Client: The target is an RbsD/FucU family protein from an uncultured Pseudoteredinibacter species: MLKKIPDIISPDLLYTLAQMGHGDDIAIVDANFPATSHAQKLIRADASNSDQLLSAILQLMPIDDFSSDSLRVMAMANGELPTIAQDFSRICHFAEDREVLPHGLSRQDFYQQAKNAFCIVATSERRLYANCLIRKGVVPPGSTHS

My starting antibody Fv is: VH: QVQLQESGAEVMKPGASVKISCKATGYISFFQIIEWVKQRPGHGLEWIGEINPAAAKSYYNEKFKGKATFTADTSSNTAYMQLSSLTSEDSAVYYCARHTSEDYYWGQGTTLTVSS VL: DIELTQSPATLSVTPGDSVSLSCRASQSVSNYLHWYQQKSHESPRLLIKYLSQLDSGIPSRFSGSGSGTDFTLSINSVETEDFGMYFCQQEMSGKITFGGGTKLEIK

In silico complex, binder last:
Amino acid sequence: MLKKIPDIISPDLLYTLAQMGHGDDIAIVDANFPATSHAQKLIRADASNSDQLLSAILQLMPIDDFSSDSLRVMAMANGELPTIAQDFSRICHFAEDREVLPHGLSRQDFYQQAKNAFCIVATSERRLYANCLIRKGVVPPGSTHS
Amino acid sequence: QVQLQESGAEVMKPGASVKISCKATGYISFFQIIEWVKQRPGHGLEWIGEINPAAAKSYYNEKFKGKATFTADTSSNTAYMQLSSLTSEDSAVYYCARHTSEDYYWGQGTTLTVSS
Amino acid sequence: DIELTQSPATLSVTPGDSVSLSCRASQSVSNYLHWYQQKSHESPRLLIKYLSQLDSGIPSRFSGSGSGTDFTLSINSVETEDFGMYFCQQEMSGKITFGGGTKLEIK
Repeated sequence: MLKKIPDIISPDLLYTLAQMGHGDDIAIVDANFPATSHAQKLIRADASNSDQLLSAILQLMPIDDFSSDSLRVMAMANGELPTIAQDFSRICHFAEDREVLPHGLSRQDFYQQAKNAFCIVATSERRLYANCLIRKGVVPPGSTHS
Repeated sequence: QVQLQESGAEVMKPGASVKISCKATGYISFFQIIEWVKQRPGHGLEWIGEINPAAAKSYYNEKFKGKATFTADTSSNTAYMQLSSLTSEDSAVYYCARHTSEDYYWGQGTTLTVSS
Repeated sequence: DIELTQSPATLSVTPGDSVSLSCRASQSVSNYLHWYQQKSHESPRLLIKYLSQLDSGIPSRFSGSGSGTDFTLSINSVETEDFGMYFCQQEMSGKITFGGGTKLEIK
């Protein structure tokens, strides 16, 4: 156990977050997502819900602020955003102290972008369409934690 | 089944401060965002703000900045709202609520009466 | 800064009537619009979440519809237990606002 690191962040996930650069994506996906077949790097977080894990990751990882689609979610078949998209957006809003609106992708487009992500984190999340992609940002100069 | 239990009714004098608690009981899991809402007689519902204990951050409706302060104790699953410099306009019922895509629970309300 | 305007302020009906309550947003709130019922001396009760999704245990005579900025709560064949306050709530943009409410009362 480390001070200041959320307990649900595994050593492998912590290492991965540190390896990611500005503009790299991390996908957080539900239990039904085809993670093994789509991941360049797969991390299993089998004891976590997707929103809980996102909250923990964003205590460590900044979100990109140069684009309007830094938070992407899987749209439902009817084109509407899933209800959890608002939870993801609120979590991002708290982490960044600014609005981070969800950008909806079709299931096919989400799969394609997840294939290009630096990492896919597979969770035990049972809610449908509970998937998001987050683009890593930068830590501003002079932003130190004393 | 989750319940939000608020602290009991308060009668306070003008100028005082009060702290209202909101404890989540039942199914205890990841402590999530708690909303605070004010309702005065003859008025609607007013959002005071919210706290995310995991992020250790709060957002306040501009109207309540300086009036309300949120804290939380994650070990006891309890959120707190402190109201300062009380006036008669602070007399209201105050609700806490857990509001996520899956959970829409309201506390029973805490009645605050501010009188001389 | 999203304002919700509910109309009418009061609606007087006889049990068995069908009614519609209006909520208008000052800007689009997508489908992040919820409806609550509040009876005297009780906490608000969620009726409809995300525009049209009926919450668990809510009678099917309640329904929600609308889009973007104009939203409607409909009650088919009002029952005596339905009288009370109704309000809409939005959660777009990380700030929550409530409408001013509509009182549903017996004629």

What is the site like?

Consultant: It is largely helical, with Gln86, Asp87, Arg90 and Phe94 along one stretch and loops on either side. Every structure and binding outcome here is computed, not measured. H: and L: mark the antibody's heavy and light chains, each numbered sequentially, and unprefixed residues are the target's.

Client: What is the predicted effect of H:Ser101 to Ala on binding?

Consultant: Negative, strongly. This CDR-H3 serine rests against Thr83 and hydrogen-bonds to Asp87 through both side chain and backbone. Alanine yields no reliable pose, plausibly because the carboxylate loses its hydroxyl partner.

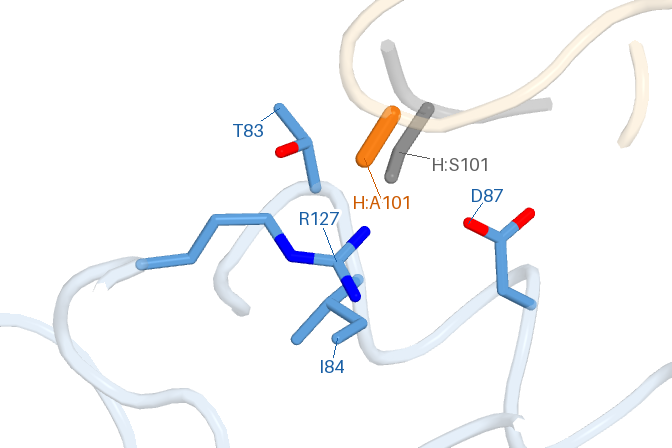
H:Ser101 to Ala near Thr83, Asp87 and Arg127, with the old side chain gray, the new one orange and target residues blue. The close-ups each come from a single predicted structure, whose polar contacts are dashed; the text follows the consensus of the predictions, so the two can differ.

Client: Is H:Asn52 to Leu an upgrade over the incumbent, our best design so far?

Consultant: No, it's a predicted downgrade. The CDR-H2 asparagine lies against Phe94. Leucine should suit an aromatic neighbor, yet the candidate's placement is uncertain, and the contacts don't say why.

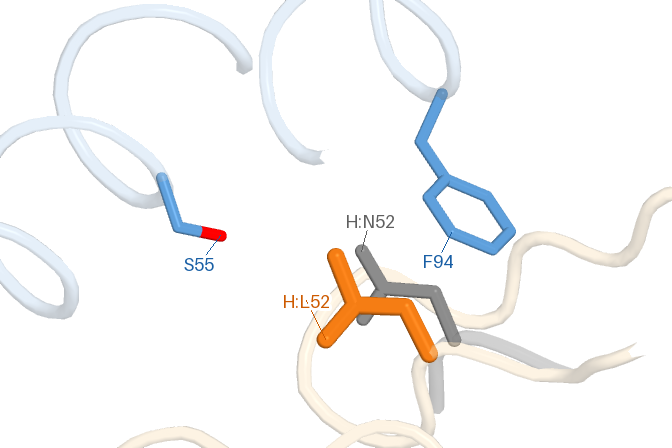
H:Asn52 to Leu beside Ser55 and Phe94.

Client: What does H:Ile33 to Met do to affinity?

Consultant: Reduces it sharply, by prediction. The CDR-H1 isoleucine nestles against Arg90 and Phe94, whereas methionine gives no dependable pose. A compact, branched side chain may fit better than a long, flexible one.

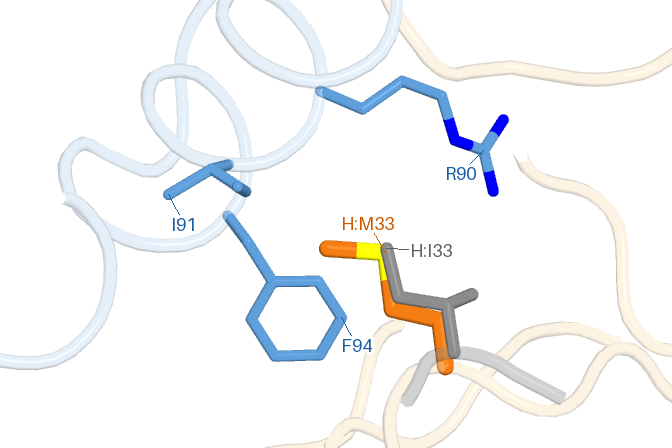
H:Ile33 to Met near Arg90, Ile91 and Phe94.

Client: What's the expected effect of H:Glu50 to Arg?

Consultant: Very negative. This CDR-H2 glutamate forms a salt bridge with Arg90 and touches Phe94. No credible pose emerges with arginine, probably because it puts a bulky positive group beside another.

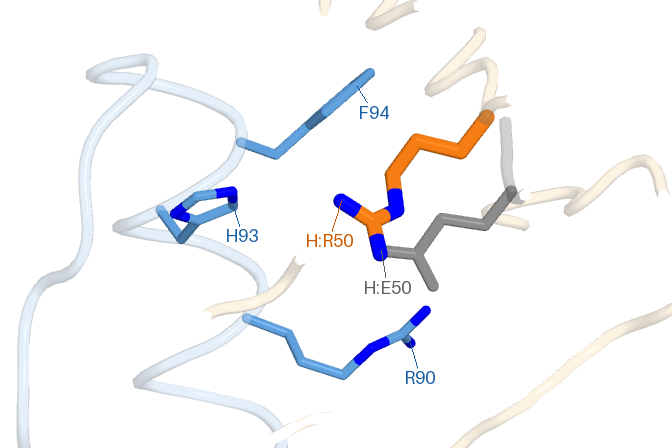
H:Glu50 to Arg near Arg90, His93 and Phe94.

Client: Is H:Phe31 to Leu an upgrade?

Consultant: Yes, a predicted upgrade, and it becomes the incumbent. The CDR-H1 phenylalanine has no consistent target contact, while leucine settles against Asp87 and Ile91. The smaller hydrophobic group seems to fit the helix surface where the ring does not.

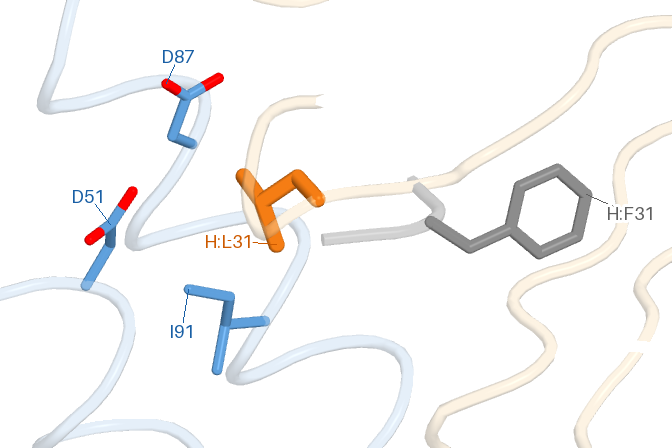
H:Phe31 to Leu near Asp51, Asp87 and Ile91, with the old binder overlaid on the new pose.

Client: What do H:Asn52 to Leu, L:Tyr32 to Phe and L:Glu91 to Thr together do to affinity?

Consultant: They raise it in the prediction, and all three carry forward. H:Leu52 keeps the Phe94 contact. In CDR-L1, L:Phe32 retains Leu81 and Gln86 and adds Ala85. In CDR-L3, L:Thr91 hydrogen-bonds to Gln86 through its side chain, where glutamate used its backbone. Elsewhere the light chain gains contacts with Leu81, Glu99 and Pro102, although H:Lys57 loses its salt bridge to Asp97.

No single mutation can take the credit. H:Leu52 fared worse alone earlier, so it may depend on context or simply be carried by the others.

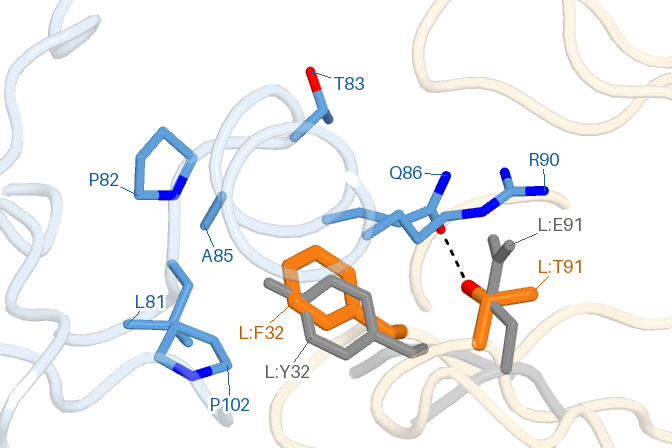
L:Tyr32 to Phe and L:Glu91 to Thr near Leu81, Ala85, Gln86 and Arg90.

Client: And the computed effect of L:Ser30 to Tyr?

Consultant: Strongly positive, making this the incumbent. The CDR-L1 serine contacts only Leu81. Tyrosine keeps that and hydrogen-bonds to the Gly104 backbone, its ring apparently holding the hydroxyl at the necessary distance. The H:Lys57 salt bridge returns, L:Asn31 meets Leu81 and the H:His99 backbone bonds to Gln86, though light-chain bonds from L:Tyr50 to Gln86 and L:Lys95 to Glu99 disappear.

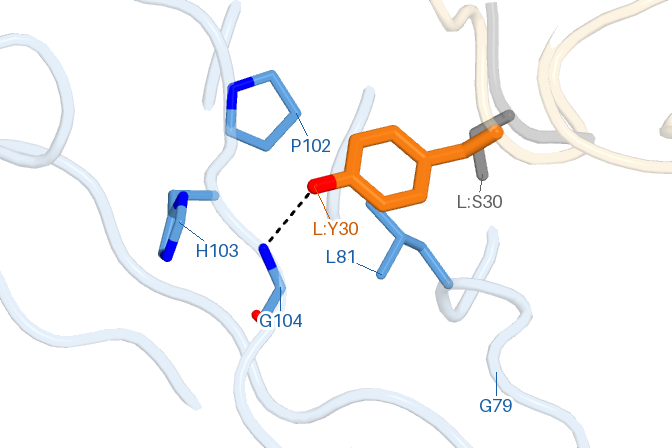
L:Ser30 to Tyr near Leu81, Pro102 and Gly104.

Client: Is L:Tyr30 to Arg an upgrade?

Consultant: No, it's modelled as a steep downgrade. Arginine still touches Leu81 but bonds to the backbone of Gly79 instead of Gly104. L:Asn31 loses Leu81 and L:Leu51 loses Glu80. Length and hydrogen-bonding ability alone appear insufficient.

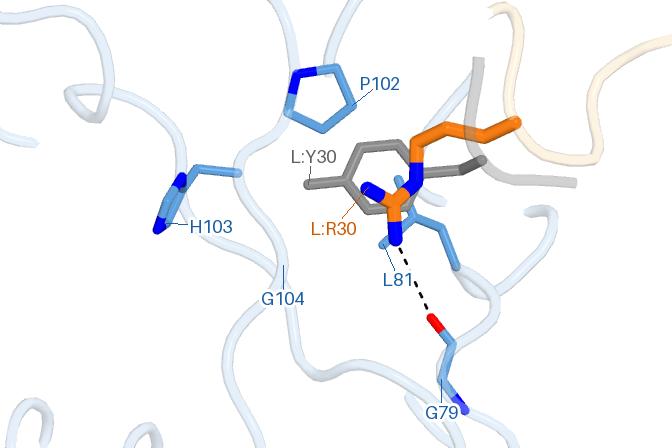
L:Tyr30 to Arg near Gly79, Leu81 and Gly104.

Client: What happens to affinity with H:Tyr59 to Gln, H:Ser101 to Leu and L:Leu51 to Ala?

Consultant: It is predicted to fall. In CDR-H2, H:Gln59 bonds to His93 but gives up tyrosine's contacts with Phe94 and Asp97. H:Leu101 merely grazes the target, without the Asp87 hydrogen bonds, and L:Ala51 in CDR-L2 no longer reaches Glu80. The salt bridge from H:Glu102 to Arg127 also goes. Blame can't be apportioned, though losing the serine hydroxyl echoes the alanine result.

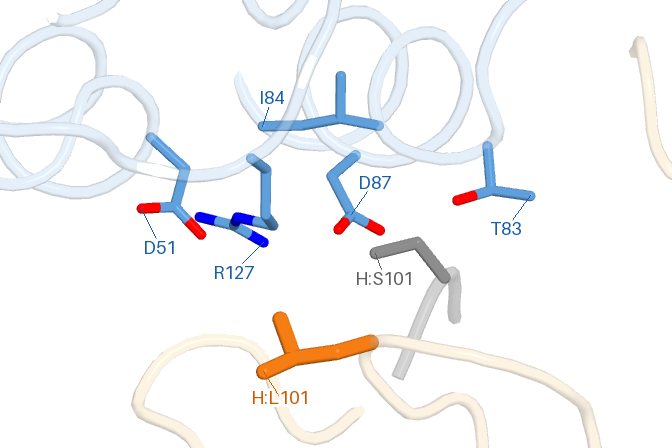
H:Ser101 to Leu near Asp51, Thr83, Asp87 and Arg127.

Client: What's the effect of H:Ile33 to Met on the present incumbent?

Consultant: Strongly negative in the model. Methionine touches Arg90 and Phe94 as isoleucine does, but H:Phe30 loses Asp51, H:Leu31 loses Asp87 and H:Lys57 loses its salt bridge. Its shape may be unsettling the surrounding loops.

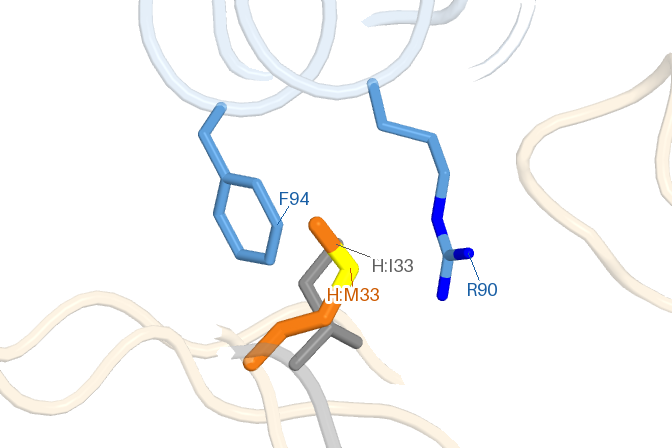
H:Ile33 to Met against Arg90 and Phe94.

Client: Is H:Tyr59 to Arg an upgrade?

Consultant: No, it's a predicted sideways move, so the incumbent stays. Arginine preserves the contacts with His93 and Phe94, but the Asp97 hydrogen bond and the H:Lys57 salt bridge both vanish. That suggests bonding to Asp97 is dispensable.

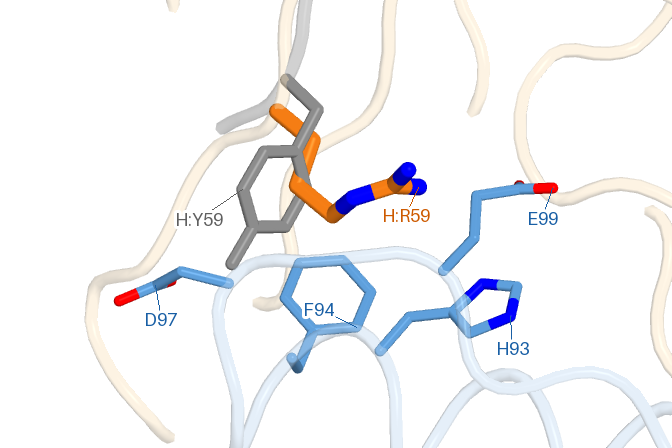
H:Tyr59 to Arg near His93, Phe94 and Asp97.

Client: How do H:Glu50 to Gly, L:Asn31 to Thr and L:Phe32 to Leu affect affinity?

Consultant: They cut expected affinity heavily. H:Glu50, whose contact in the incumbent is Phe94, becomes a glycine that scarcely reaches it. L:Thr31 keeps Glu80 but loses asparagine's contact and backbone bond with Leu81. L:Leu32 only skims the patch that the ring covered. H:Phe30 also loses its hold, and new CDR-H3 contacts don't compensate. Thinner packing is a likely cause, but no mutation is isolated.

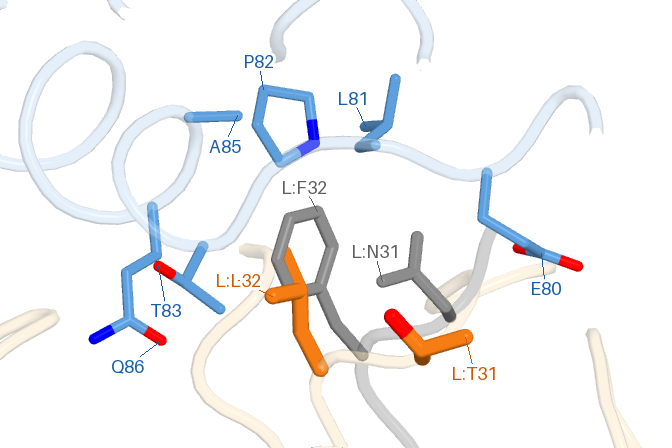
L:Phe32 to Leu and L:Asn31 to Thr near Glu80, Leu81, Thr83 and Gln86.

Client: What's the predicted effect of L:Tyr30 to Leu?

Consultant: Markedly negative. Leucine retains Leu81 but cannot bond to Gly104, while L:Asn31 loses Leu81 and L:Phe32 loses Thr83. Hydrophobic contact alone seems not to replace tyrosine.

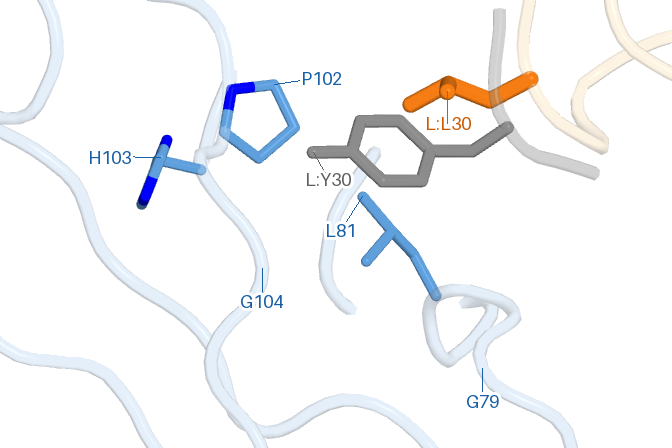
L:Tyr30 to Leu near Leu81, Pro102 and Gly104.

Client: Is combining H:Phe30 to Pro, L:Tyr30 to His and L:Phe32 to Asn an upgrade?

Consultant: No, it's a large predicted downgrade. In CDR-H1, proline just brushes Gln52, where phenylalanine covered Asp51, Gln52 and Ser55. L:His30 keeps Leu81 without bonding to Gly104, and L:Asn32 has only a faint touch on Gln86. Each position loses contact, so the cost may be shared.

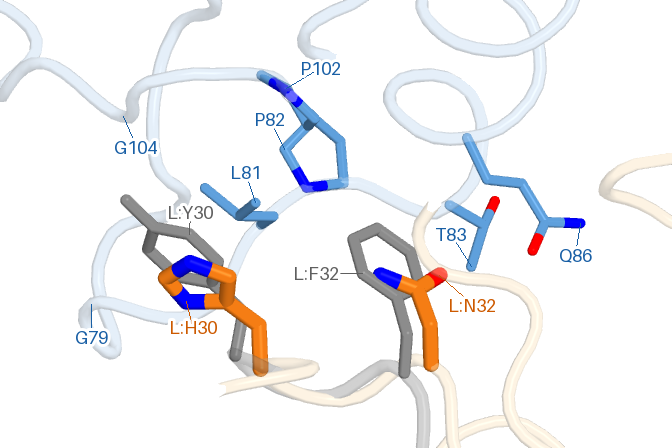
L:Tyr30 to His and L:Phe32 to Asn near Leu81, Gln86 and Gly104.

Client: Which design is best overall?

Consultant: The one carrying H:Phe31 to Leu, H:Asn52 to Leu, L:Ser30 to Tyr, L:Tyr32 to Phe and L:Glu91 to Thr. It is predicted to bind far better than the start, with a confidently modelled interface: VH: QVQLQESGAEVMKPGASVKISCKATGYISFLQIIEWVKQRPGHGLEWIGEILPAAAKSYYNEKFKGKATFTADTSSNTAYMQLSSLTSEDSAVYYCARHTSEDYYWGQGTTLTVSS VL: DIELTQSPATLSVTPGDSVSLSCRASQSVYNFLHWYQQKSHESPRLLIKYLSQLDSGIPSRFSGSGSGTDFTLSINSVETEDFGMYFCQQTMSGKITFGGGTKLEIK

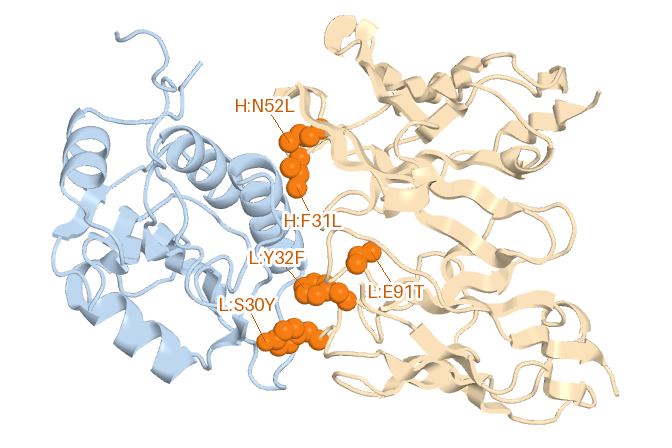
The whole final complex, with the target pale blue, the binder pale orange and side chains that differ from the start as orange spheres.

Client: So what does this target want from a binder?

Consultant: The predictions favor tyrosine at L:30, spanning Leu81 and the Gly104 backbone, and a small hydroxyl at H:101 for Asp87. Along the helix they favor leucine at H:31 and isoleucine at H:33. Aromatic rings at H:30 and L:32 and a threonine at L:91 bonding to Gln86 also feature, though those positions changed only in combinations. H:59 accepts tyrosine or arginine against His93 and Phe94.

They argue against methionine at H:33, arginine at H:50 near Arg90, nonpolar replacements at H:101, and giving up the tyrosine at L:30.